The target is a bacterial protein containing a DUF3168 domain, and the sequence shown may be just one domain of it. The site lies mainly on a set of strands and neighbouring loops, where charged side chains mingle with aromatic ones.

Target sequence: MSVDTIEKAIRSILVNNSTVKAITTRCYPATLPQDPTYPLILFFKVTGNRDHHLQGPSGLAHPRFQVEAWATTYDAAKALANAIRGALDGYKGTVGTVVIGSILIESERDVYEDAVSCHRVIMDFFVWHSE

Starting antibody Fv: VH: EVQLQESGPSLVKPSQTLSLTCSVTGVSVDEHQWNWIRKFPGNKFEYMGYIIAGGLVNYNPSLKSRISFTRDTSKNQFYLKLNSVTTEDTATYYCAIDTLDIWGAGTTVTVSS VL: DVVMTQSPVSLPVSLGDQASISCRSSQSLEDYGGVNFLHWFLQKPGQSPKLLIYKSSNPQSGVPDRFSGSGSGTDFTFKISRVEAEDLGVYFCFQDFTTPYTFGGGTKLEIK

In silico complex, binder last:
Amino acid sequence: MSVDTIEKAIRSILVNNSTVKAITTRCYPATLPQDPTYPLILFFKVTGNRDHHLQGPSGLAHPRFQVEAWATTYDAAKALANAIRGALDGYKGTVGTVVIGSILIESERDVYEDAVSCHRVIMDFFVWHSE
Amino acid sequence: EVQLQESGPSLVKPSQTLSLTCSVTGVSVDEHQWNWIRKFPGNKFEYMGYIIAGGLVNYNPSLKSRISFTRDTSKNQFYLKLNSVTTEDTATYYCAIDTLDIWGAGTTVTVSS
Amino acid sequence: DVVMTQSPVSLPVSLGDQASISCRSSQSLEDYGGVNFLHWFLQKPGQSPKLLIYKSSNPQSGVPDRFSGSGSGTDFTFKISRVEAEDLGVYFCFQDFTTPYTFGGGTKLEIK
């Protein structure tokens, strides 16, 4: 099974991280299943004109990813967010064929989704990579 | 490139349901965050809410009893329904993606008998 | 709800003047790491809003250097160093830190 995209690489880092895995392995790129089980992770690449390319040493692009922790209590959502941050912030390495120069957290905010009675912690990351 | 375009009636009678469509090109409507915003006469904006992955919605509490969002992935569209409209619902309605990065052109709706 | 208060409501300027617009929020918009979820938009007549500054101080791609933003917590400022004719319109601040997300009342930039 080849990890050949940044999305597959991010998912692999998260689901194989021991702290994250102890909380959940439910990690979904881009969209959620119907009636999902919590806690879970949702992530996607941010699009639009707000995609800014910070010049790294090599001039590589730094796409932004939104990575979200979802749980039915605030404390559980923050615990999952902390685990995600520990797995991603400062990450450097190779995952499959994807070379990651750095992943850096940009921001974090909390949202309550009253329709499903869930807490959602939204983290933005810059991801410096080549494929 | 991502593009959004609103469509729907320009005139709706009081007590009826306002139905609007946002047509999306460039990305899939079952990804991202999809927002509805309206601008009242007098340049006052109101954020109405969003629909995100899994079909989950978050509505402005001031509208919660009257509003619903849905989407159709096969048509790549998302929708606004606003029940029991009054003249205070007269506004220009916009759809937008994510953190309001890109907006549609807007559609003006007048609620009048 | 977070109340966003802009001042002034109307800002008449001559071309080439500096312009300054204030936005105040009723609650802090700042996260743990000091990032402020306050954004600035311009709506020109007959157009949809255009994002100029995101997260308080970051210019959006393609936005001229004469536009800048600053501030943190509850107090934010948008500035145009030298007003040009294409800058005229209504400027709005917007917060997406706390639901429901809210806009400021707008500031009309106009030639006197």
């Amino acid at each position: 099974m080849s990890v050949d995209t940044i999305e597959k690489a991010i998912r692999s880092i998260l689901v194989n991280n021991s702290t994250v895995k102890a909380i959940t392995t439910r990690c979904y790129p881009a969209t959620l299943p119907q009636d999902p089980t919590y806690p879970l992770i949702l992530f996607f690449k941010v699009t639009g004109n707000r995609d800014h390319h910070l010049q790294g040493p090599s001039g590589l692009a730094h796409p932004r990813f939104q990575v979200e922790a979802w749980a039915t209590t605030y404390d559980a959502a923050k615990a999952l967010a902390n685990a995600i941050r520990g797995a991603l912030d400062g990450y450097k390495g190779t995952v499959g064929t994807v070379v990651i120069g750095s992943i850096l957290i940009e921001s974090e905010r909390d949202v309550y989704e009253d329709a499903v009675s869930c807490h959602r912690v939204i983290m933005d990351f810059f991801v410096w990579h080549s494929e | 490139e991502v593009q959004l375009q609103e469509s729907g009636p320009s005139l709706v009678k009081p007590s009826q349901t306002l139905s609007l469509t946002c047509s999306v090109t460039g990305v899939s409507v079952d990804e991202h965050q999809w927002n509805w915003i309206r601008k009242f006469p007098g340049n006052k904006f109101e954020y109405m809410g969003y629909i995100i992955a899994g079909g989950l919605v978050n509505y402005n509490p001031s509208l919660k009893s009257r509003i619903s969002f849905t989407r159709d992935t096969s048509k790549n569209q998302f929708y606004l329904k606003l029940n029991s409209v009054t003249t205070e619902d007269t506004a220009t309605y916009y759809c937008a993606i994510d953190t309001l990065d890109i907006w549609g052109a807007g559609t003006t709706v007048t609620v009048s008998s | 709800d977070v109340v966003m208060t802009q001042s002034p409501v109307s800002l008449p300027v001559s071309l080439g003047d500096q312009a300054s617009i204030s936005c105040r929020s009723s609650q802090s918009l700042e996260d743990y790491g000091g990032v402020n979820f306050l954004h600035w938009f311009l709506q020109k007549p007959g157009q949809s809003p255009k994002l100029l500054i995101y997260k308080s101080s970051n210019p959006q791609s393609g936005v001229p250097d004469r536009f800048s933003g600053s501030g943190s917590g509850t107090d934010f400022t948008f500035k145009i160093s030298r007003v040009e004719a294409e800058d005229l319109g209504v400027y709005f601040c917007f917060q997406d830190f706390t639901t429901p997300y809210t806009f400021g009342g707008g500031t009309k930039l106009e030639i006197k």

The prefixes H: and L: mark the binder's heavy and light chains, and unprefixed residues are the target's. Numbering runs sequentially along each chain. Every structure and every effect on binding here is computed, not measured.

The starting design is the first running best, and its L:Thr99, in CDR-L3, just grazes Val111. Is this binder improved by leucine in place of L:Thr99? It appears not; predicted binding worsens. No reliable bound arrangement emerges, so contacts cannot explain the loss.

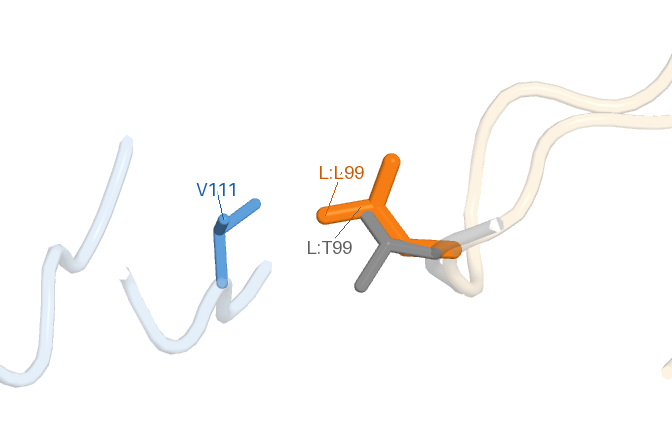
Leucine in place of L:Thr99 near Val111, with the old side chain gray, the new one orange and target residues blue. The close-ups each come from a single predicted structure, whose polar contacts are dashed; the description keeps to bonds found in a majority of the models.

H:Thr99 in CDR-H3 hydrogen-bonds to Arg50, while L:Gly33 in CDR-L1 has no steady contact. Which way does binding move with serine in place of H:Thr99 and tyrosine in place of L:Gly33? Upward, in the prediction, and both are kept. The serine only brushes Arg50 and Arg109, but the tyrosine lies against Ile105, Ser107 and Glu108. Its ring plausibly covers unused surface, though the pair cannot be credited separately.

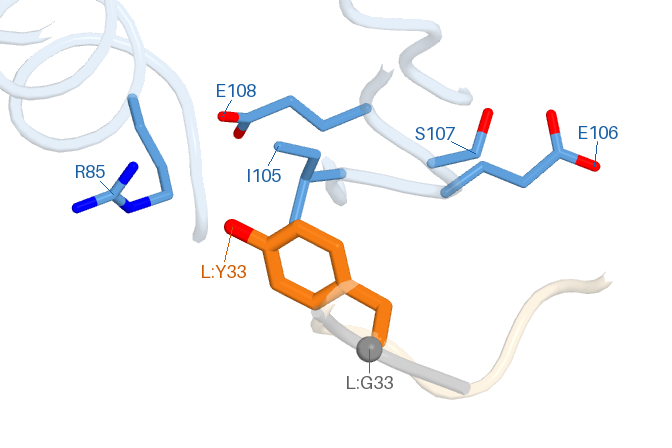
Tyrosine in place of L:Gly33, with Arg85 and Ile105 through Glu108.

Next door, L:Tyr32 has no lasting contact in the running best. Does lysine in its place weaken or strengthen binding? It strengthens modelled binding and is carried forward. The lysine forms a salt bridge with Glu108, which apparently outweighs the nearby positive charge of Lys78.

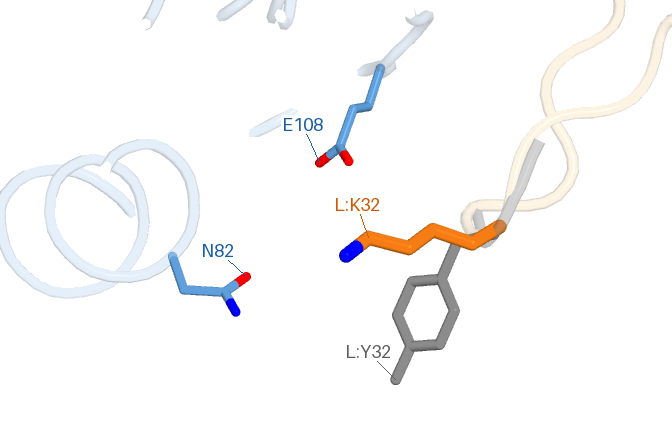
Lysine in place of L:Tyr32, with Asn82 and Glu108.

In CDR-H2, H:Gly54 skims Thr31 and Leu32, and H:Asn58 hydrogen-bonds to Glu113; in CDR-L2, L:Ser61 grazes His52. Does the binder bind better with aspartate in place of H:Gly54, tryptophan in place of H:Asn58 and tyrosine in place of L:Ser61? No, it is predicted to bind far worse. The tyrosine rests on His52, but the aspartate finds no partner and the tryptophan loses the Glu113 bond. Contacts with Thr31, Val116 and Glu108 vanish elsewhere, suggesting a wider disturbance.

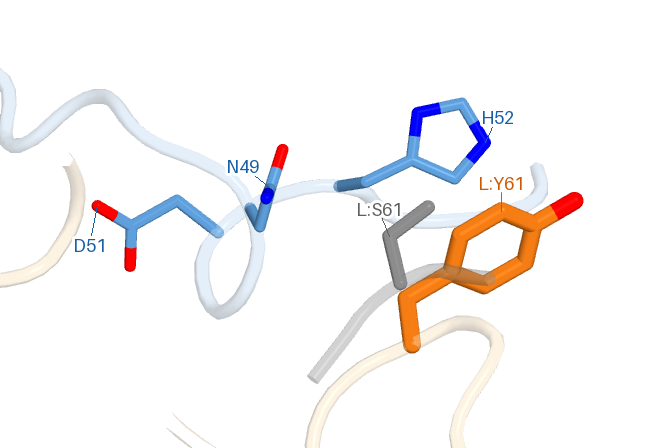
Tyrosine in place of L:Ser61, with Asn49, Asp51 and His52.

H:Leu56 in CDR-H2 sits against Trp70 and Val116. With isoleucine in its place, is this a worse binder than the running best? No, computed binding improves, and isoleucine stays. It keeps both partners, and H:Ala53 now reaches Leu42. Branching nearer the backbone may seat the loop better on this hydrophobic patch.

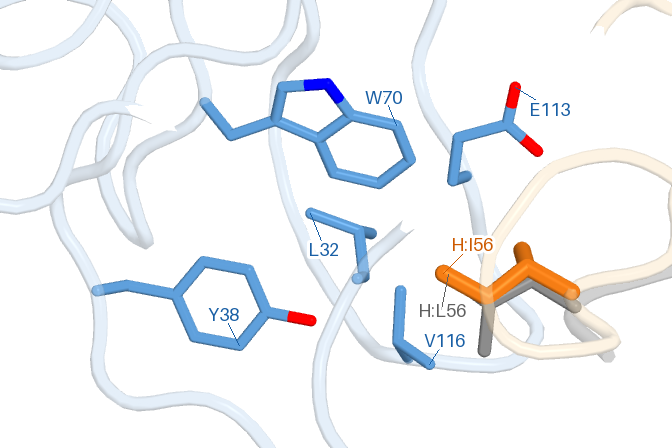
Isoleucine in place of H:Leu56, with Leu32, Trp70, Glu113 and Val116.

H:Gly54 lightly touches Leu32. Does arginine in its place make the binder less sticky? Yes, less sticky in the prediction. The arginine meets Leu32 and Pro33 and bonds to the Leu32 backbone, but H:Ala53 loses Leu42 and H:Val2 loses Thr47. Both replacements at this position appear in poorer variants, so the loop may need glycine's small size or flexibility.

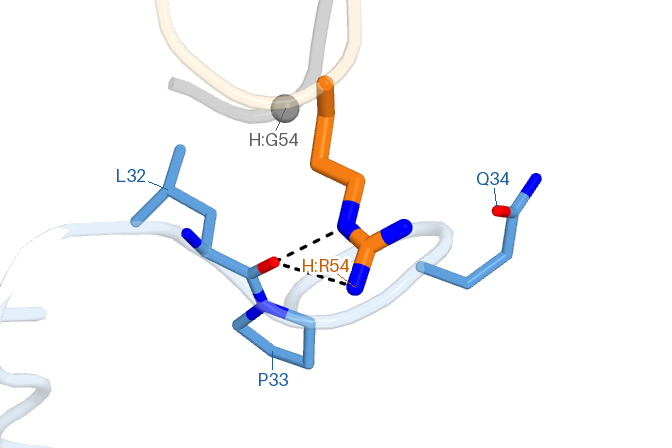
Arginine in place of H:Gly54, with Leu32, Pro33 and Gln34.

L:Gln60 in CDR-L2 leans on Asn49 and Arg50. Is the binder improved by aspartate in its place? It appears not; predicted binding hardly changes, and glutamine remains. The shorter aspartate scarcely reaches either residue and forms no salt bridge with Arg50.

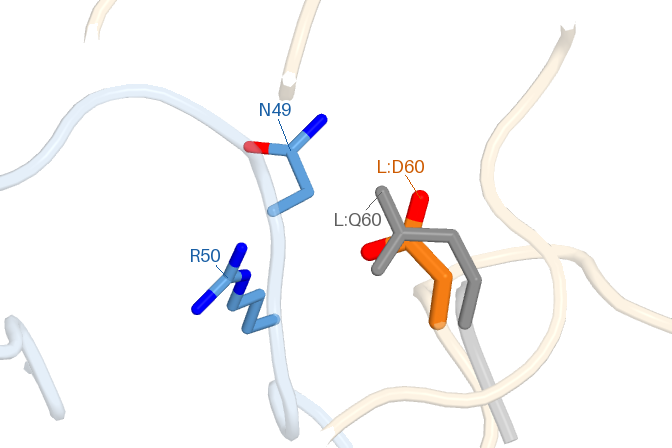
Aspartate in place of L:Gln60, with Asn49 and Arg50.

H:Asp30 in CDR-H1 touches Thr31, H:Ile52 rests on Trp70, and L:Asp31 contacts Ser107 and bonds to the Glu108 backbone. Which way does binding go with asparagine in place of H:Asp30, leucine in place of H:Ile52 and leucine in place of L:Asp31? Downward, as modelled. The asparagine bonds to Thr31 and H:Leu52 adds Arg120, but L:Leu31 trades its backbone bond for contact with Arg109. H:Ala53 and L:Phe97 also lose packing, and these losses together may outweigh the gains.

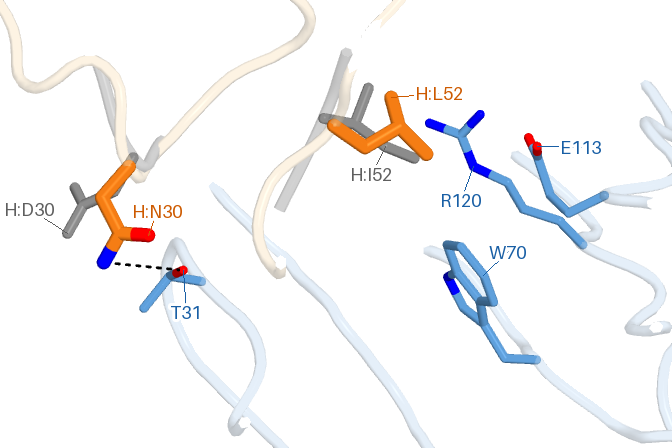
Leucine in place of H:Ile52 and asparagine in place of H:Asp30, with Thr31, Trp70, Glu113 and Arg120.

L:Pro59 in CDR-L2 lies against His53. Does histidine in its place weaken or strengthen binding? Neither; the prediction holds steady, and proline stays. The histidine has no stable partner, suggesting that the original contact contributes little.

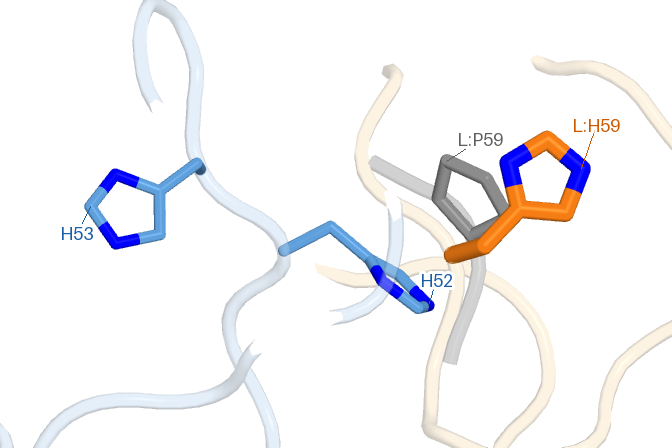
Histidine in place of L:Pro59, with His52 and His53.

H:His32 in CDR-H1 touches Thr47, H:Tyr50 in CDR-H2 hydrogen-bonds to Glu113 and Arg120, and L:Ser61 grazes Asn49. Is binding better with methionine in place of H:His32 and glutamine in place of both H:Tyr50 and L:Ser61? No, it is expected to be much worse. The methionine adds Lys45 and L:Gln61 still only grazes Asn49, while H:Gln50 makes neither hydrogen bond. Losing the tyrosine is a likely cause, though it is not tested alone, and H:Ala53 also slips off Thr31 and Leu32.

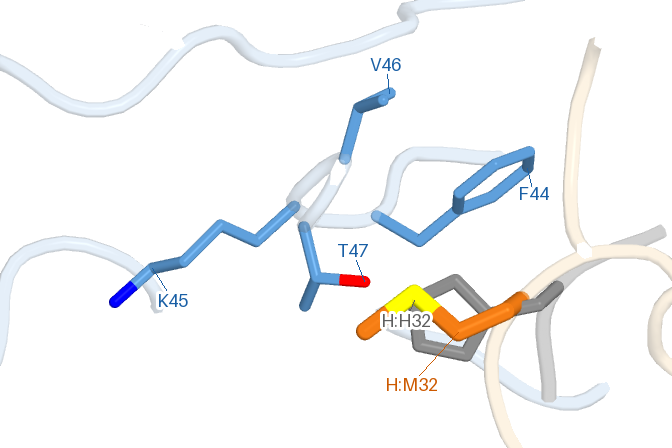
Methionine in place of H:His32, with Phe44 through Thr47.

H:Ile102 in CDR-H3 brushes Gly48. Is this a worse binder with tyrosine in its place? No, predicted binding is about the same, and isoleucine is retained. The ring settles against Gly48, but a glycine probably offers too little surface to matter.

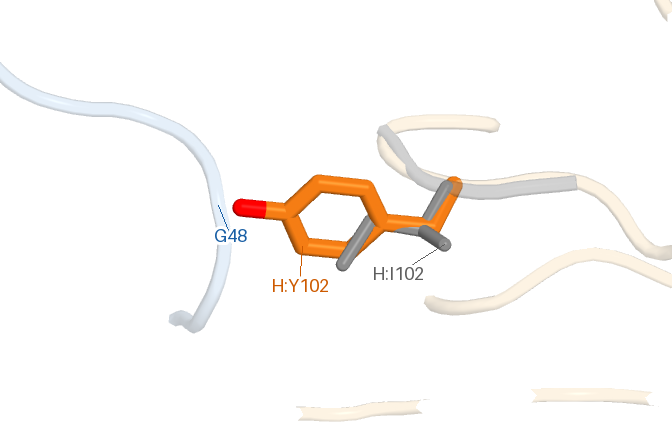
Tyrosine in place of H:Ile102, with Gly48.

H:His32 still rests on Thr47. Does asparagine in its place make the binder less sticky? No, it is modelled as about equally sticky, so histidine stays. The asparagine touches Phe44 and bonds to the Lys45 backbone, while L:Tyr33 loses a hydrogen bond to Arg85. Gain and loss may cancel.

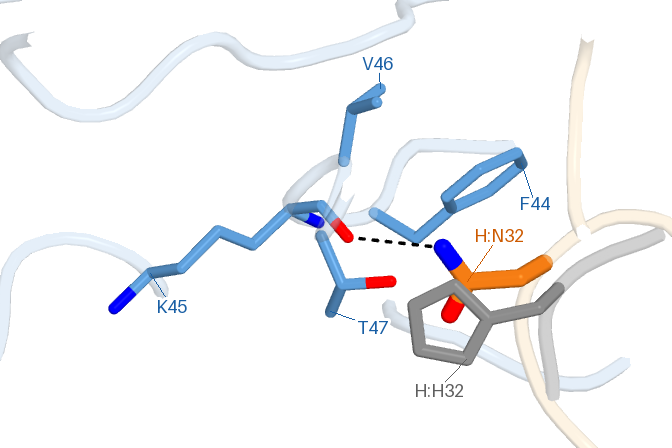
Asparagine in place of H:His32, with Phe44 through Thr47.

H:Ile56 covers Trp70 and Val116, L:Asp31 bonds to the Glu108 backbone, and L:Phe37 lies on Ser107 and Arg109. Is the binder improved by threonine in place of both H:Ile56 and L:Asp31, with tyrosine in place of L:Phe37? It appears not; predicted binding falls sharply. The tyrosine adds a bond to Ser107, but H:Thr56 exchanges Val116 for Glu113, L:Thr31 loses the backbone bond, and L:Lys32 loses its salt bridge. The damage probably reflects a looser hold on both Glu108 and the hydrophobic patch.

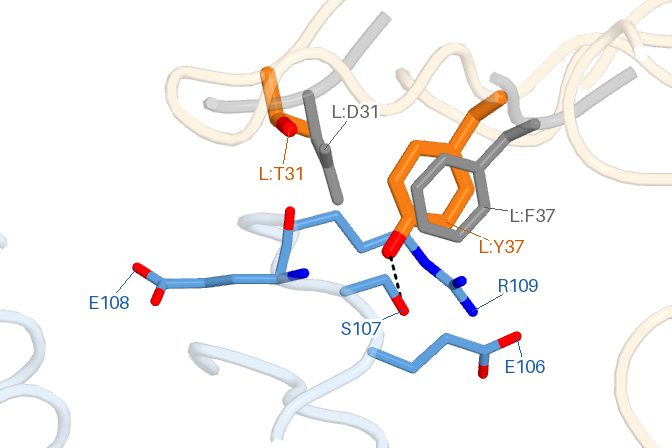
Tyrosine in place of L:Phe37 and threonine in place of L:Asp31, with Glu106 through Arg109.

H:Val27 grazes Thr47, L:Lys32 pairs with Glu108, and L:Asp96 in CDR-L3 pairs with Arg109. Which way does binding move with alanine in place of H:Val27, serine in place of L:Lys32 and arginine in place of L:Asp96? Downward, in the prediction. The alanine and serine make no steady contact, and the arginine brings positive charge close to Arg109. Breaking both salt bridges is the likely cost, with L:Lys55 also losing its bond to Ser107.

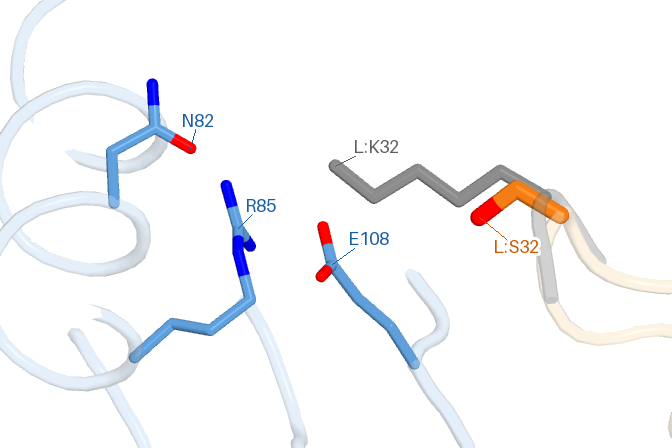
Serine in place of L:Lys32, with Asn82, Arg85 and Glu108.

L:Val35 in CDR-L1 touches Ser107. Does tyrosine in its place weaken or strengthen binding? Neither; computed binding is level, and the substitution is dropped. The ring extends the contact to Glu106, so extra bulk seems tolerated but unrewarded.

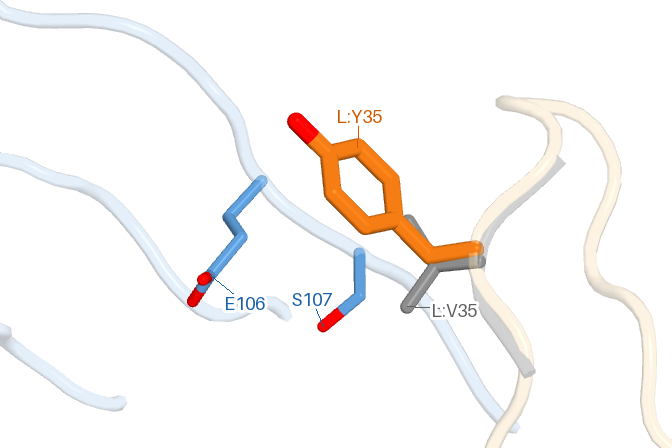
Tyrosine in place of L:Val35, with Glu106 and Ser107.

H:Asp98 in CDR-H3 skims Phe44, Val46 and Thr47, L:Glu30 has no steady partner, and L:Val35 touches Ser107. Is binding better with glutamine in place of H:Asp98, leucine in place of L:Glu30 and serine in place of L:Val35? Yes, it is predicted to be better, and all three are kept. The glutamine rests on Phe44 and bonds to Gln66, the serine bonds to the Glu106 backbone, and the leucine remains out of contact. H:His32 gains bonds to the backbone of Lys45 and Thr47, although H:Ala53 loses Leu42. The added hydrogen bonds plausibly help, but no substitution is isolated.

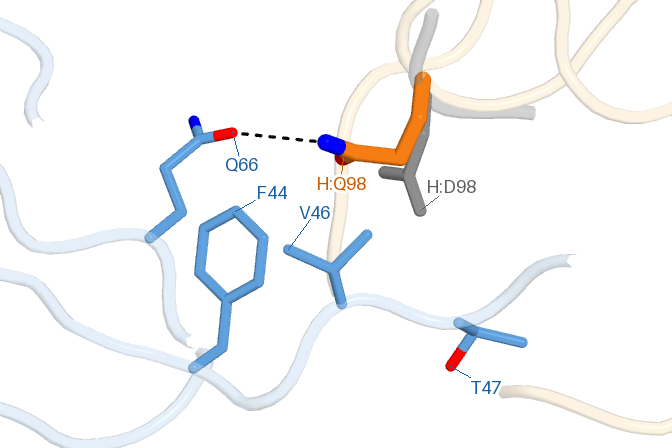
Glutamine in place of H:Asp98, with Phe44, Val46, Thr47 and Gln66.

H:Asn58 hydrogen-bonds to Glu113. With arginine in its place, is this a worse binder than the running best? No, expected binding is much the same, and asparagine stays. The arginine forms a salt bridge with Glu113 and bonds to the Tyr112 backbone, perhaps offset by H:His32 losing its new backbone bonds.

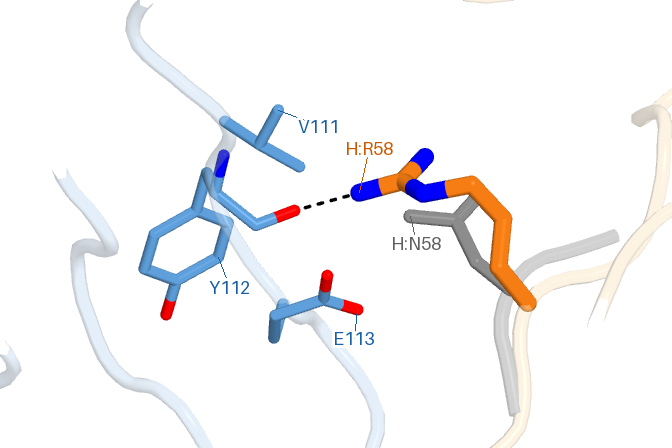
Arginine in place of H:Asn58, with Val111, Tyr112 and Glu113.

The overall best carries H:Ile56, H:Gln98, H:Ser99, L:Leu30, L:Lys32, L:Tyr33 and L:Ser35. It is predicted to bind far better than the start, with a confidently modelled interface.

Final sequence: VH: EVQLQESGPSLVKPSQTLSLTCSVTGVSVDEHQWNWIRKFPGNKFEYMGYIIAGGIVNYNPSLKSRISFTRDTSKNQFYLKLNSVTTEDTATYYCAIQSLDIWGAGTTVTVSS VL: DVVMTQSPVSLPVSLGDQASISCRSSQSLLDKYGSNFLHWFLQKPGQSPKLLIYKSSNPQSGVPDRFSGSGSGTDFTFKISRVEAEDLGVYFCFQDFTTPYTFGGGTKLEIK

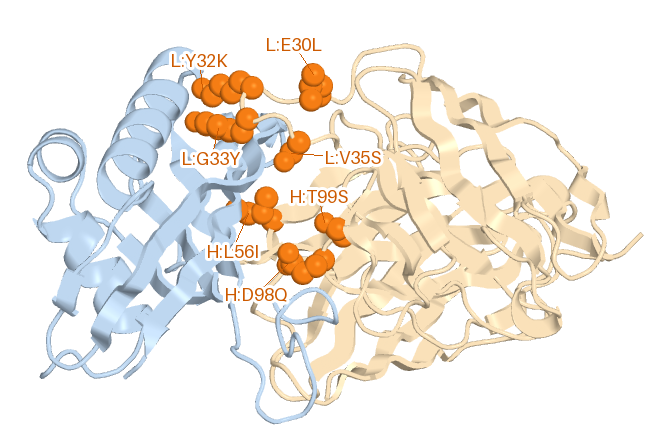
The final complex, with the target pale blue, the binder pale orange and side chains that differ from the start as orange spheres.

Along the strand from Ile105 to Arg109, the predictions favor complementary charge: L:Lys32 for Glu108, L:Asp96 for Arg109, and L:Lys55 for Glu106 and nearby Asp124. Aromatic rings at L:33 and L:37 cover this strand, while the small polar L:Asp31 and L:Ser35 bond to its backbone.

On the heavy chain, the predictions favor branched hydrophobic side chains against Trp70 and Val116, particularly H:Ile56, and retaining H:Tyr50 between Glu113 and Arg120. Polar residues at H:32, H:58 and H:98 supply hydrogen bonds, and H:Asp101 pairs with Arg50. The single substitutions supported on their own are L:Lys32 and H:Ile56; the others arrive in groups.

The predictions argue against enlarging H:Gly54, putting leucine at L:99, or combining changes that break the charge pairs and the bonds of H:Tyr50 and L:Asp31. Changes near Gly48, Asn49 and His53 offer little, and a new contact is no expected gain when it costs established ones elsewhere.